# Designing a minibinder for orotate phosphoribosyltransferase

Target, bacterial orotate phosphoribosyltransferase: MTDRERLFEILYTKSFMYREVPPFKLVSGRESFYYFDCKATTLDPEGCTLTGKLMFQAVKDLGCQACGGLTLGADPIALAASLEAFRNGAIIKPLIVRKEPKKHGTQKWIEGVLEGVKDVVVIDDVITTGGSTITAIERMRESGLNVIRAAVVVDREEGGREAIEATGVQVIALFSRADFDKRRKA

Starting binder: RRDEENREYYERMLRAVEVIAEVMRSEDMSDAERREMIESMERRIQEARRNGRLTEEQVEELMALLRRR

Structure prediction before any mutation:
């Protein structure tokens, strides 16, 4: 079983549910048969480790000095990817994009070590509408950073990729809703 | 089958346009950034028309929504 296959099984088992009756009610008020809570995987030691491995592989050749996203879903992913990079002789610094601006200090939105950081990858766990990822992009850009790619664990295929890519940032997704649907029907 | 695929893709694009409209209302976005987002989404919609993923009617509806404030 490859690292990718093992991570998928953890996500499927711990982070994914399918339910038609009743459907899940999203924060937007819309209904969906699909439920994702990636934190059940990214805060699991094996899941966290594998997520870091796959994320590092996804971004290692992009030329980024850092990665991160809107707190909290992105934080374990960014850190896990940074640790994997270090194990492989590379430096990718983890960042945390705040939901609320700092009242004090030099950085309004970003927690992290920014010396030498210009090109960054925005991270998210699940893209639904893409809103949280876009928020992170805007705050990274406001902070003078160049966002070169978005890297996410799950693309729900509900418009979020399209919205994010309209900002000029292409999306890499480790998995899509279609992958889970195929596994569910098998 | 094609009609179902067109409808599914249209609904996905509609949701994306709705998010983009909300983002463009942000005080933190410049007029140049707004123009680039509109143009980027227009290019995606046009590509979908050329590839048969959207019907002409669906393209017209998405363009109208994208261009409204």

All structures and outcomes here are predictions from models, untested by experiment.

## The helices and the acidic patch

Problem: What does E33->K, in the binder's second helix, do?

Solution: The modelled interaction gets stronger, and this mutant becomes the parent sequence. E33 has no lasting contact with the target, while K33 sits near the target's R141, another positive charge. The contacts do not explain the gain.

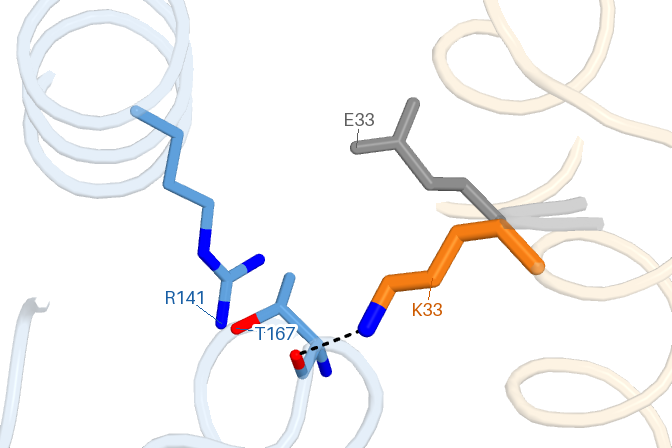
E33->K near target R141 and T167, with the old side chain gray, the new one orange and target residues blue. These views use one predicted model apiece and draw its polar contacts as dashes; only those that persist from model to model count as bonds in the text.

Problem: How does the binder fare with R12->E and R15->Q in its first helix?

Solution: Its predicted interaction is far weaker, so the parent sequence stays. R12 lies against the target's E157, E158 and G159 and forms a salt bridge with E162, while R15 rests on target R30 and E158. The mutant has no reliable placement. Glutamate plausibly clashes in charge with this acidic patch, though either substitution could contribute.

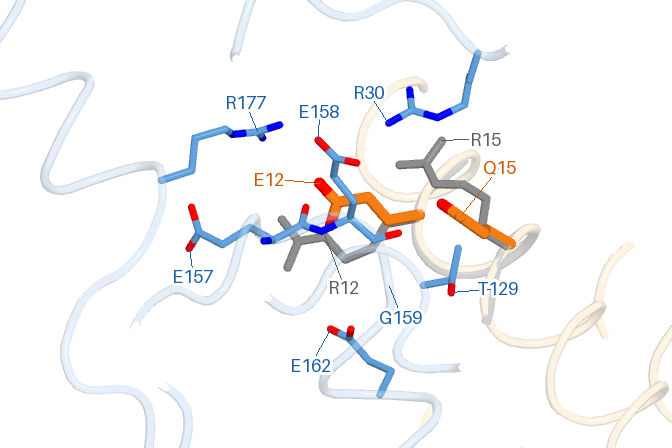
R12->E and R15->Q overlaid on the parent pose, near target R30, E157, E158 and E162.

Problem: What about M13->R, R15->K and M37->V together?

Solution: Modelled binding weakens sharply, and none is kept. In the parent sequence, M13 leans on target E162, R15 hydrogen-bonds to the backbone of E158, and M37 grazes A166 and T167. Extra positive charge is evidently no guarantee, but without a dependable structure the cause is unresolved.

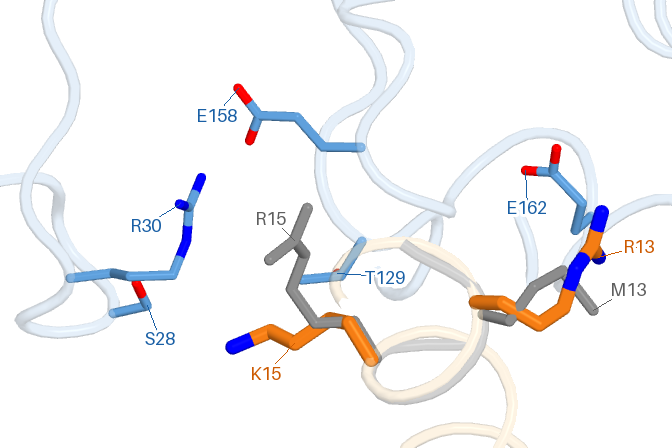
R15->K and M13->R on the parent pose, with target R30, E158 and E162.

Problem: Does the second helix favor S40->L with M41->Q?

Solution: The pair makes the computed interaction much weaker and is dropped. S40 sits against target A166, and M41 brushes E162 and A166. The mutant's position is uncertain. A branched leucine may crowd the space serine occupies, although its effect is not isolated.

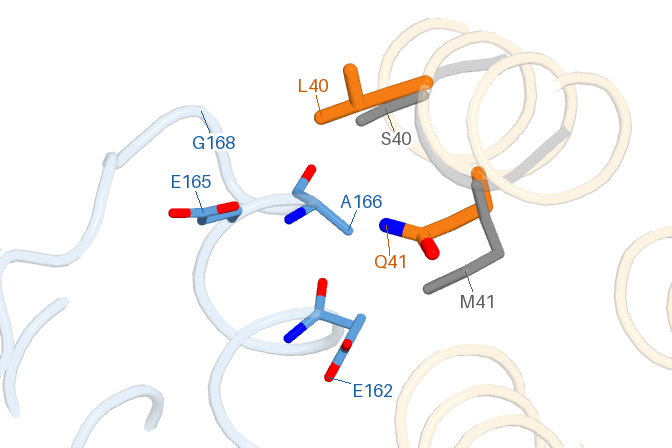
S40->L and M41->Q overlaid on the parent pose, beside target E162, E165 and A166.

Problem: What follows from A16->T in the first helix?

Solution: A large fall in predicted binding follows, so alanine stays. A16 nestles against target G159, E162 and A163, whereas the mutant cannot be placed with confidence. Glycine and alanine let a helix approach closely, probably leaving too little room for threonine.

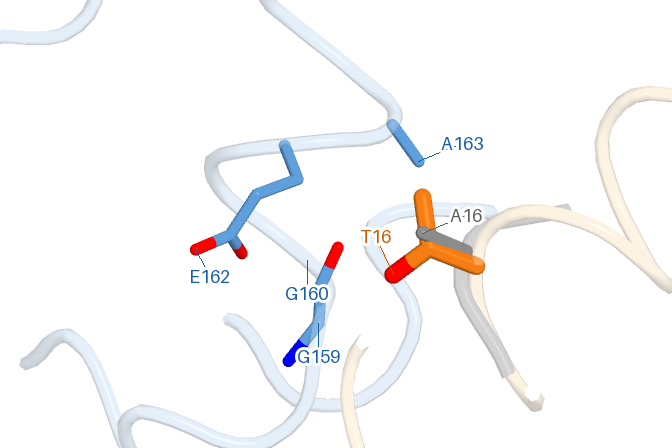
A16->T on the parent pose, facing target G159, G160, E162 and A163.

Problem: And R12->A on its own?

Solution: The modelled interaction gets much weaker, and R12 is retained. Alanine can neither reach along target E157 to G159 nor pair with E162, and no convincing complex emerges. Since alanine adds no repulsion, the long, positive side chain itself appears to matter.

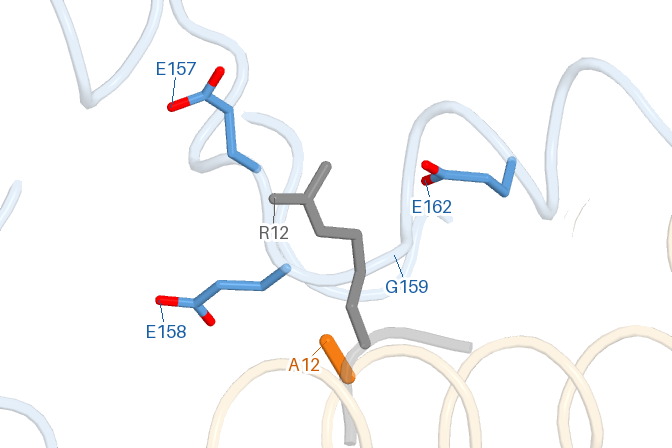
R12->A beside target E157, E158, G159 and E162.

## The binder's loop and its flanking helices

Problem: What happens with E27->L in the loop and M37->Y in the second helix?

Solution: Predicted binding becomes far stronger, giving a new parent sequence. Where E27 made no regular contact, L27 rests on target T135 and E138. Where M37 only skimmed the surface, Y37 lies against T167 and hydrogen-bonds to E138. Leucine offers a nonpolar surface and removes a negative charge, while tyrosine combines a broad ring with a hydroxyl, so both may help.

Elsewhere, binder M29 meets target E138 and S40 hydrogen-bonds to the backbone of A166. Binder R44 trades its salt bridge with E165 for a bond to that residue's backbone, and A16 loses touch with G159.

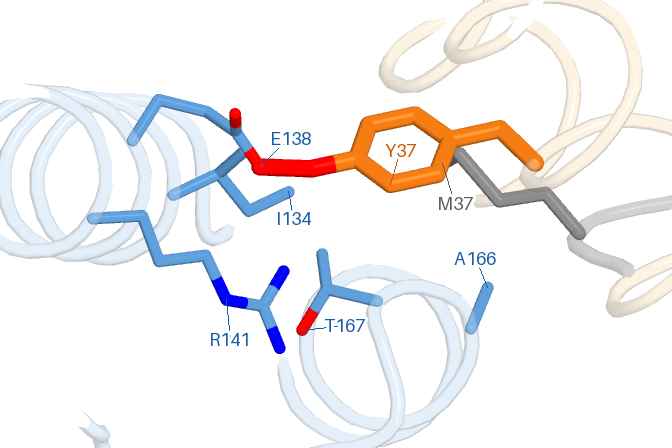
M37->Y among target I134, E138, R141, A166 and T167.

Problem: How do R12->K, V19->Y and S40->N perform together?

Solution: They strengthen the modelled interaction, and all are carried forward. K12 preserves arginine's salt bridge with target E162, and N40 preserves serine's hydrogen bond to the A166 backbone. V19 touched target T129 and A163, whereas the larger Y19 covers T129, G159 and G160. Binder Y37 and M41 also settle against A166, A16 shifts from A163 to G159, M29 leaves E138, and K33 moves away from R141. Tyrosine's wider reach may help, but the credit belongs to the set.

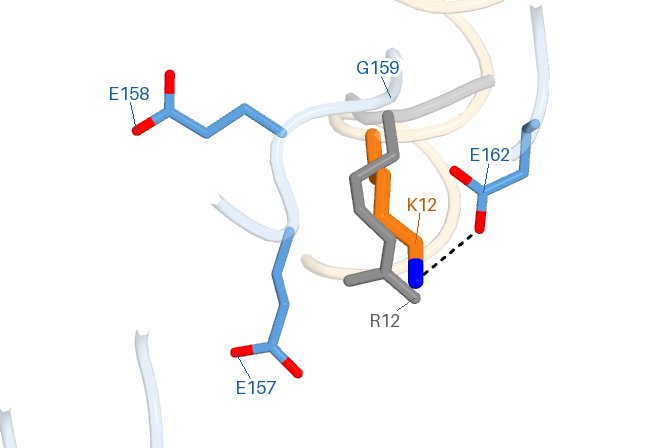
R12->K next to target E157, E158, G159 and E162.

Problem: What is the effect of R15->Q, Y37->E and R44->A?

Solution: Computed binding is much weaker, leaving the parent sequence in place. There, Y37 hydrogen-bonds to target E138 and R141, R44 again forms a salt bridge with E165, and R15 lies on R30 and E158. The mutant finds no trustworthy pose. Putting an acid near E138 and removing the partner of E165 could both be costly.

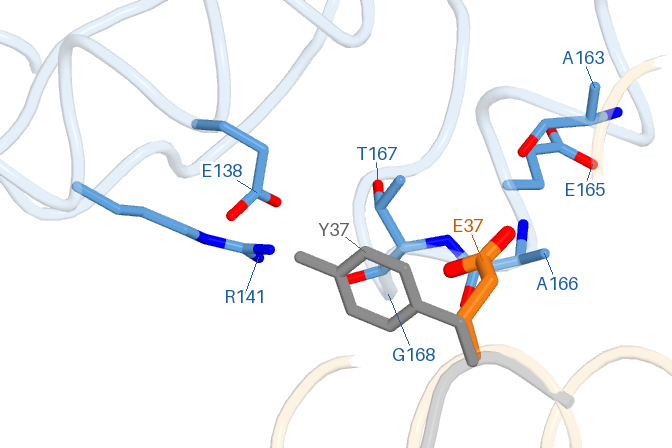
Y37->E overlaid on the parent pose, near target E138, R141, A166 and T167.

Problem: Where do M13->Y, K33->Y and N40->Q lead?

Solution: They lead to a far weaker predicted interaction and are discarded. In the parent sequence, M13 touches target E162, N40 bonds to the A166 backbone, and K33 now forms a salt bridge with E138. Tyrosine cannot supply that charge, and glutamine may be too long at position 40, but the mutant's placement is too doubtful to tell.

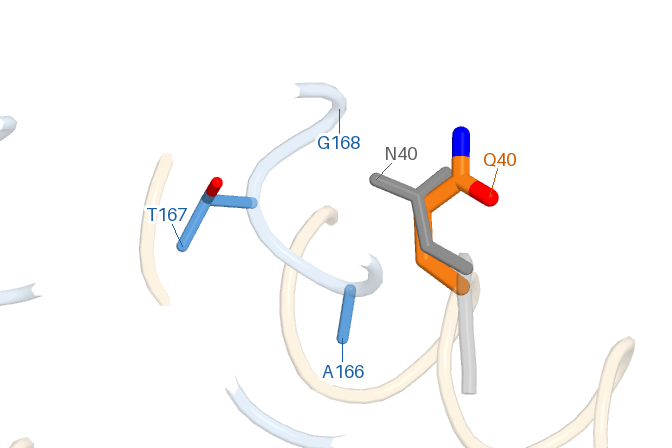
N40->Q beside target A166, T167 and G168.

Problem: How does R15->M with Y37->H compare?

Solution: The modelled interaction gets weaker, so neither is adopted. M15 still touches target R30, without arginine's like charge, but loses E158. H37 keeps the hydrogen bond to E138 and the contact with A166 and T167, but lacks tyrosine's bond to R141. Binder M29 returns to E138. The shorter ring, the loss of arginine beside E158, or both may account for the decline.

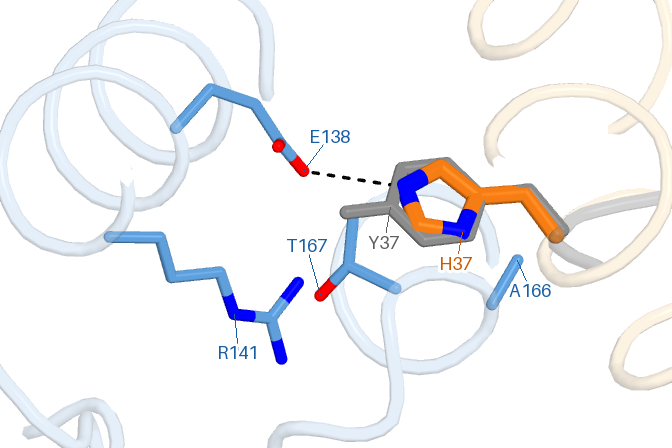
Y37->H with target E138, R141, A166 and T167.

## The facing surfaces of the helices

Problem: What do I20->L, A21->L and V23->A do in the first helix?

Solution: The computed interaction strengthens, and this mutant is the new parent sequence. L20 touches target A163 and A166 as isoleucine did, and A23 touches I134 as valine did. Position 21 stays clear of the target. The unchanged contacts offer no explanation, though leucine and alanine generally suit helices better than isoleucine and valine.

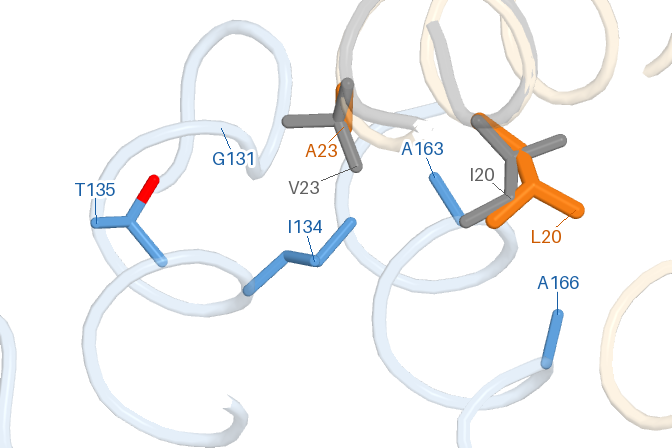
I20->L and V23->A facing target I134, A163 and A166.

Problem: What comes of combining R15->E, A16->L and N40->I?

Solution: Predicted binding drops steeply, and the parent sequence stands. The mutant has no well-supported pose, and each substitution is suspect. E15 brings an acid toward target E158, L16 adds bulk against G159, and I40 lacks a polar side chain for the A166 backbone.

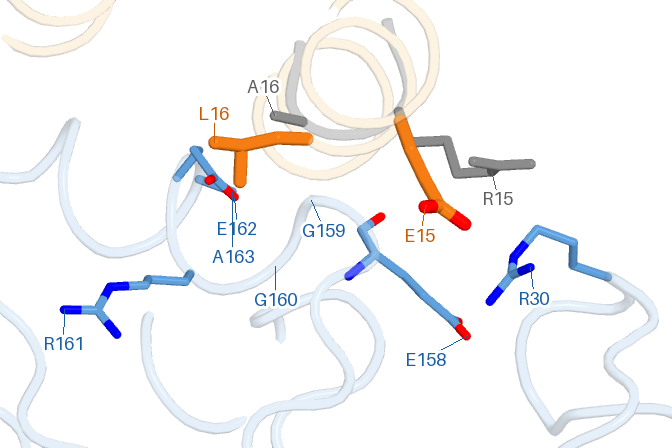
A16->L and R15->E on the parent pose, near target R30, E158, G159 and A163.

Problem: What does A16->K do alone?

Solution: It greatly weakens the modelled interaction and is not kept. A16 fits against target G159, while the mutant cannot be positioned reliably. Lysine might seem suited to nearby E162, but threonine, leucine and lysine all exceed alanine in size, which points to a shortage of space.

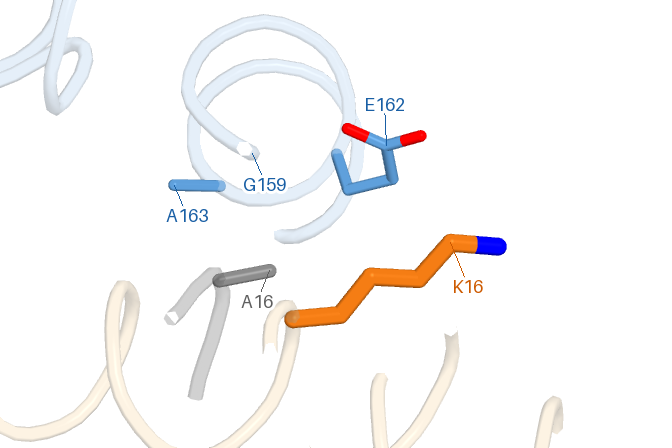
A16->K near target G159, E162 and A163.

Problem: How does the binder respond to R15->Q, Y37->Q and N40->H?

Solution: The predicted interaction is much weaker, and the parent sequence is unchanged. Q15 lacks arginine's charge near target E158, Q37 lacks the ring that spans E138 to T167, and H40 is bulkier beside A166. With no credible complex, their shares of the loss are unknown.

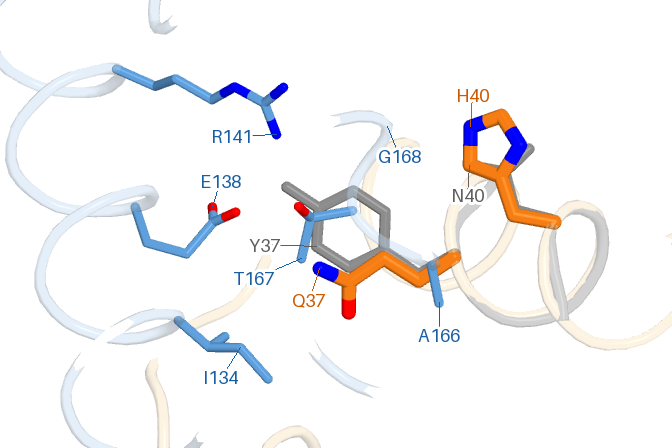
Y37->Q and N40->H overlaid on the parent pose, near target E138, R141, A166 and T167.

## The whole interface

The best design, reached with I20->L, A21->L and V23->A, is predicted to bind far more strongly than the starting binder: RRDEENREYYEKMLRAVEYLLEAMRSLDMSDAKRREYIENMERRIQEARRNGRLTEEQVEELMALLRRR

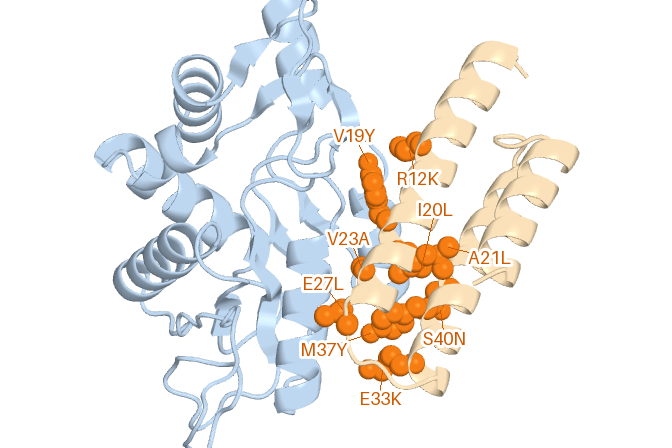
The final complex, with the target pale blue, the binder pale orange and side chains that differ from the start as orange spheres.

The predictions favor a long, positive side chain at binder position 12, facing target E162, and a small alanine at 16, against G159. Single substitutions support both.

The remaining contacts are judged mostly from combined substitutions. The favored design has K33 and R44 paired with target E138 and E165, Y37 bonding to E138 and R141, and Y19 covering T129 and bonding to R30. Nonpolar L20, A23 and L27 meet the target's helices, and a compact polar residue at 40, serine or asparagine, bonds to the A166 backbone. R15 appears worth keeping despite nearby target R30, although it is never changed alone.

The models argue against bulk at 16 and loss of the positive side chain at 12. More tentatively, they disfavor large or nonpolar residues at 40 and acids facing the target's glutamates.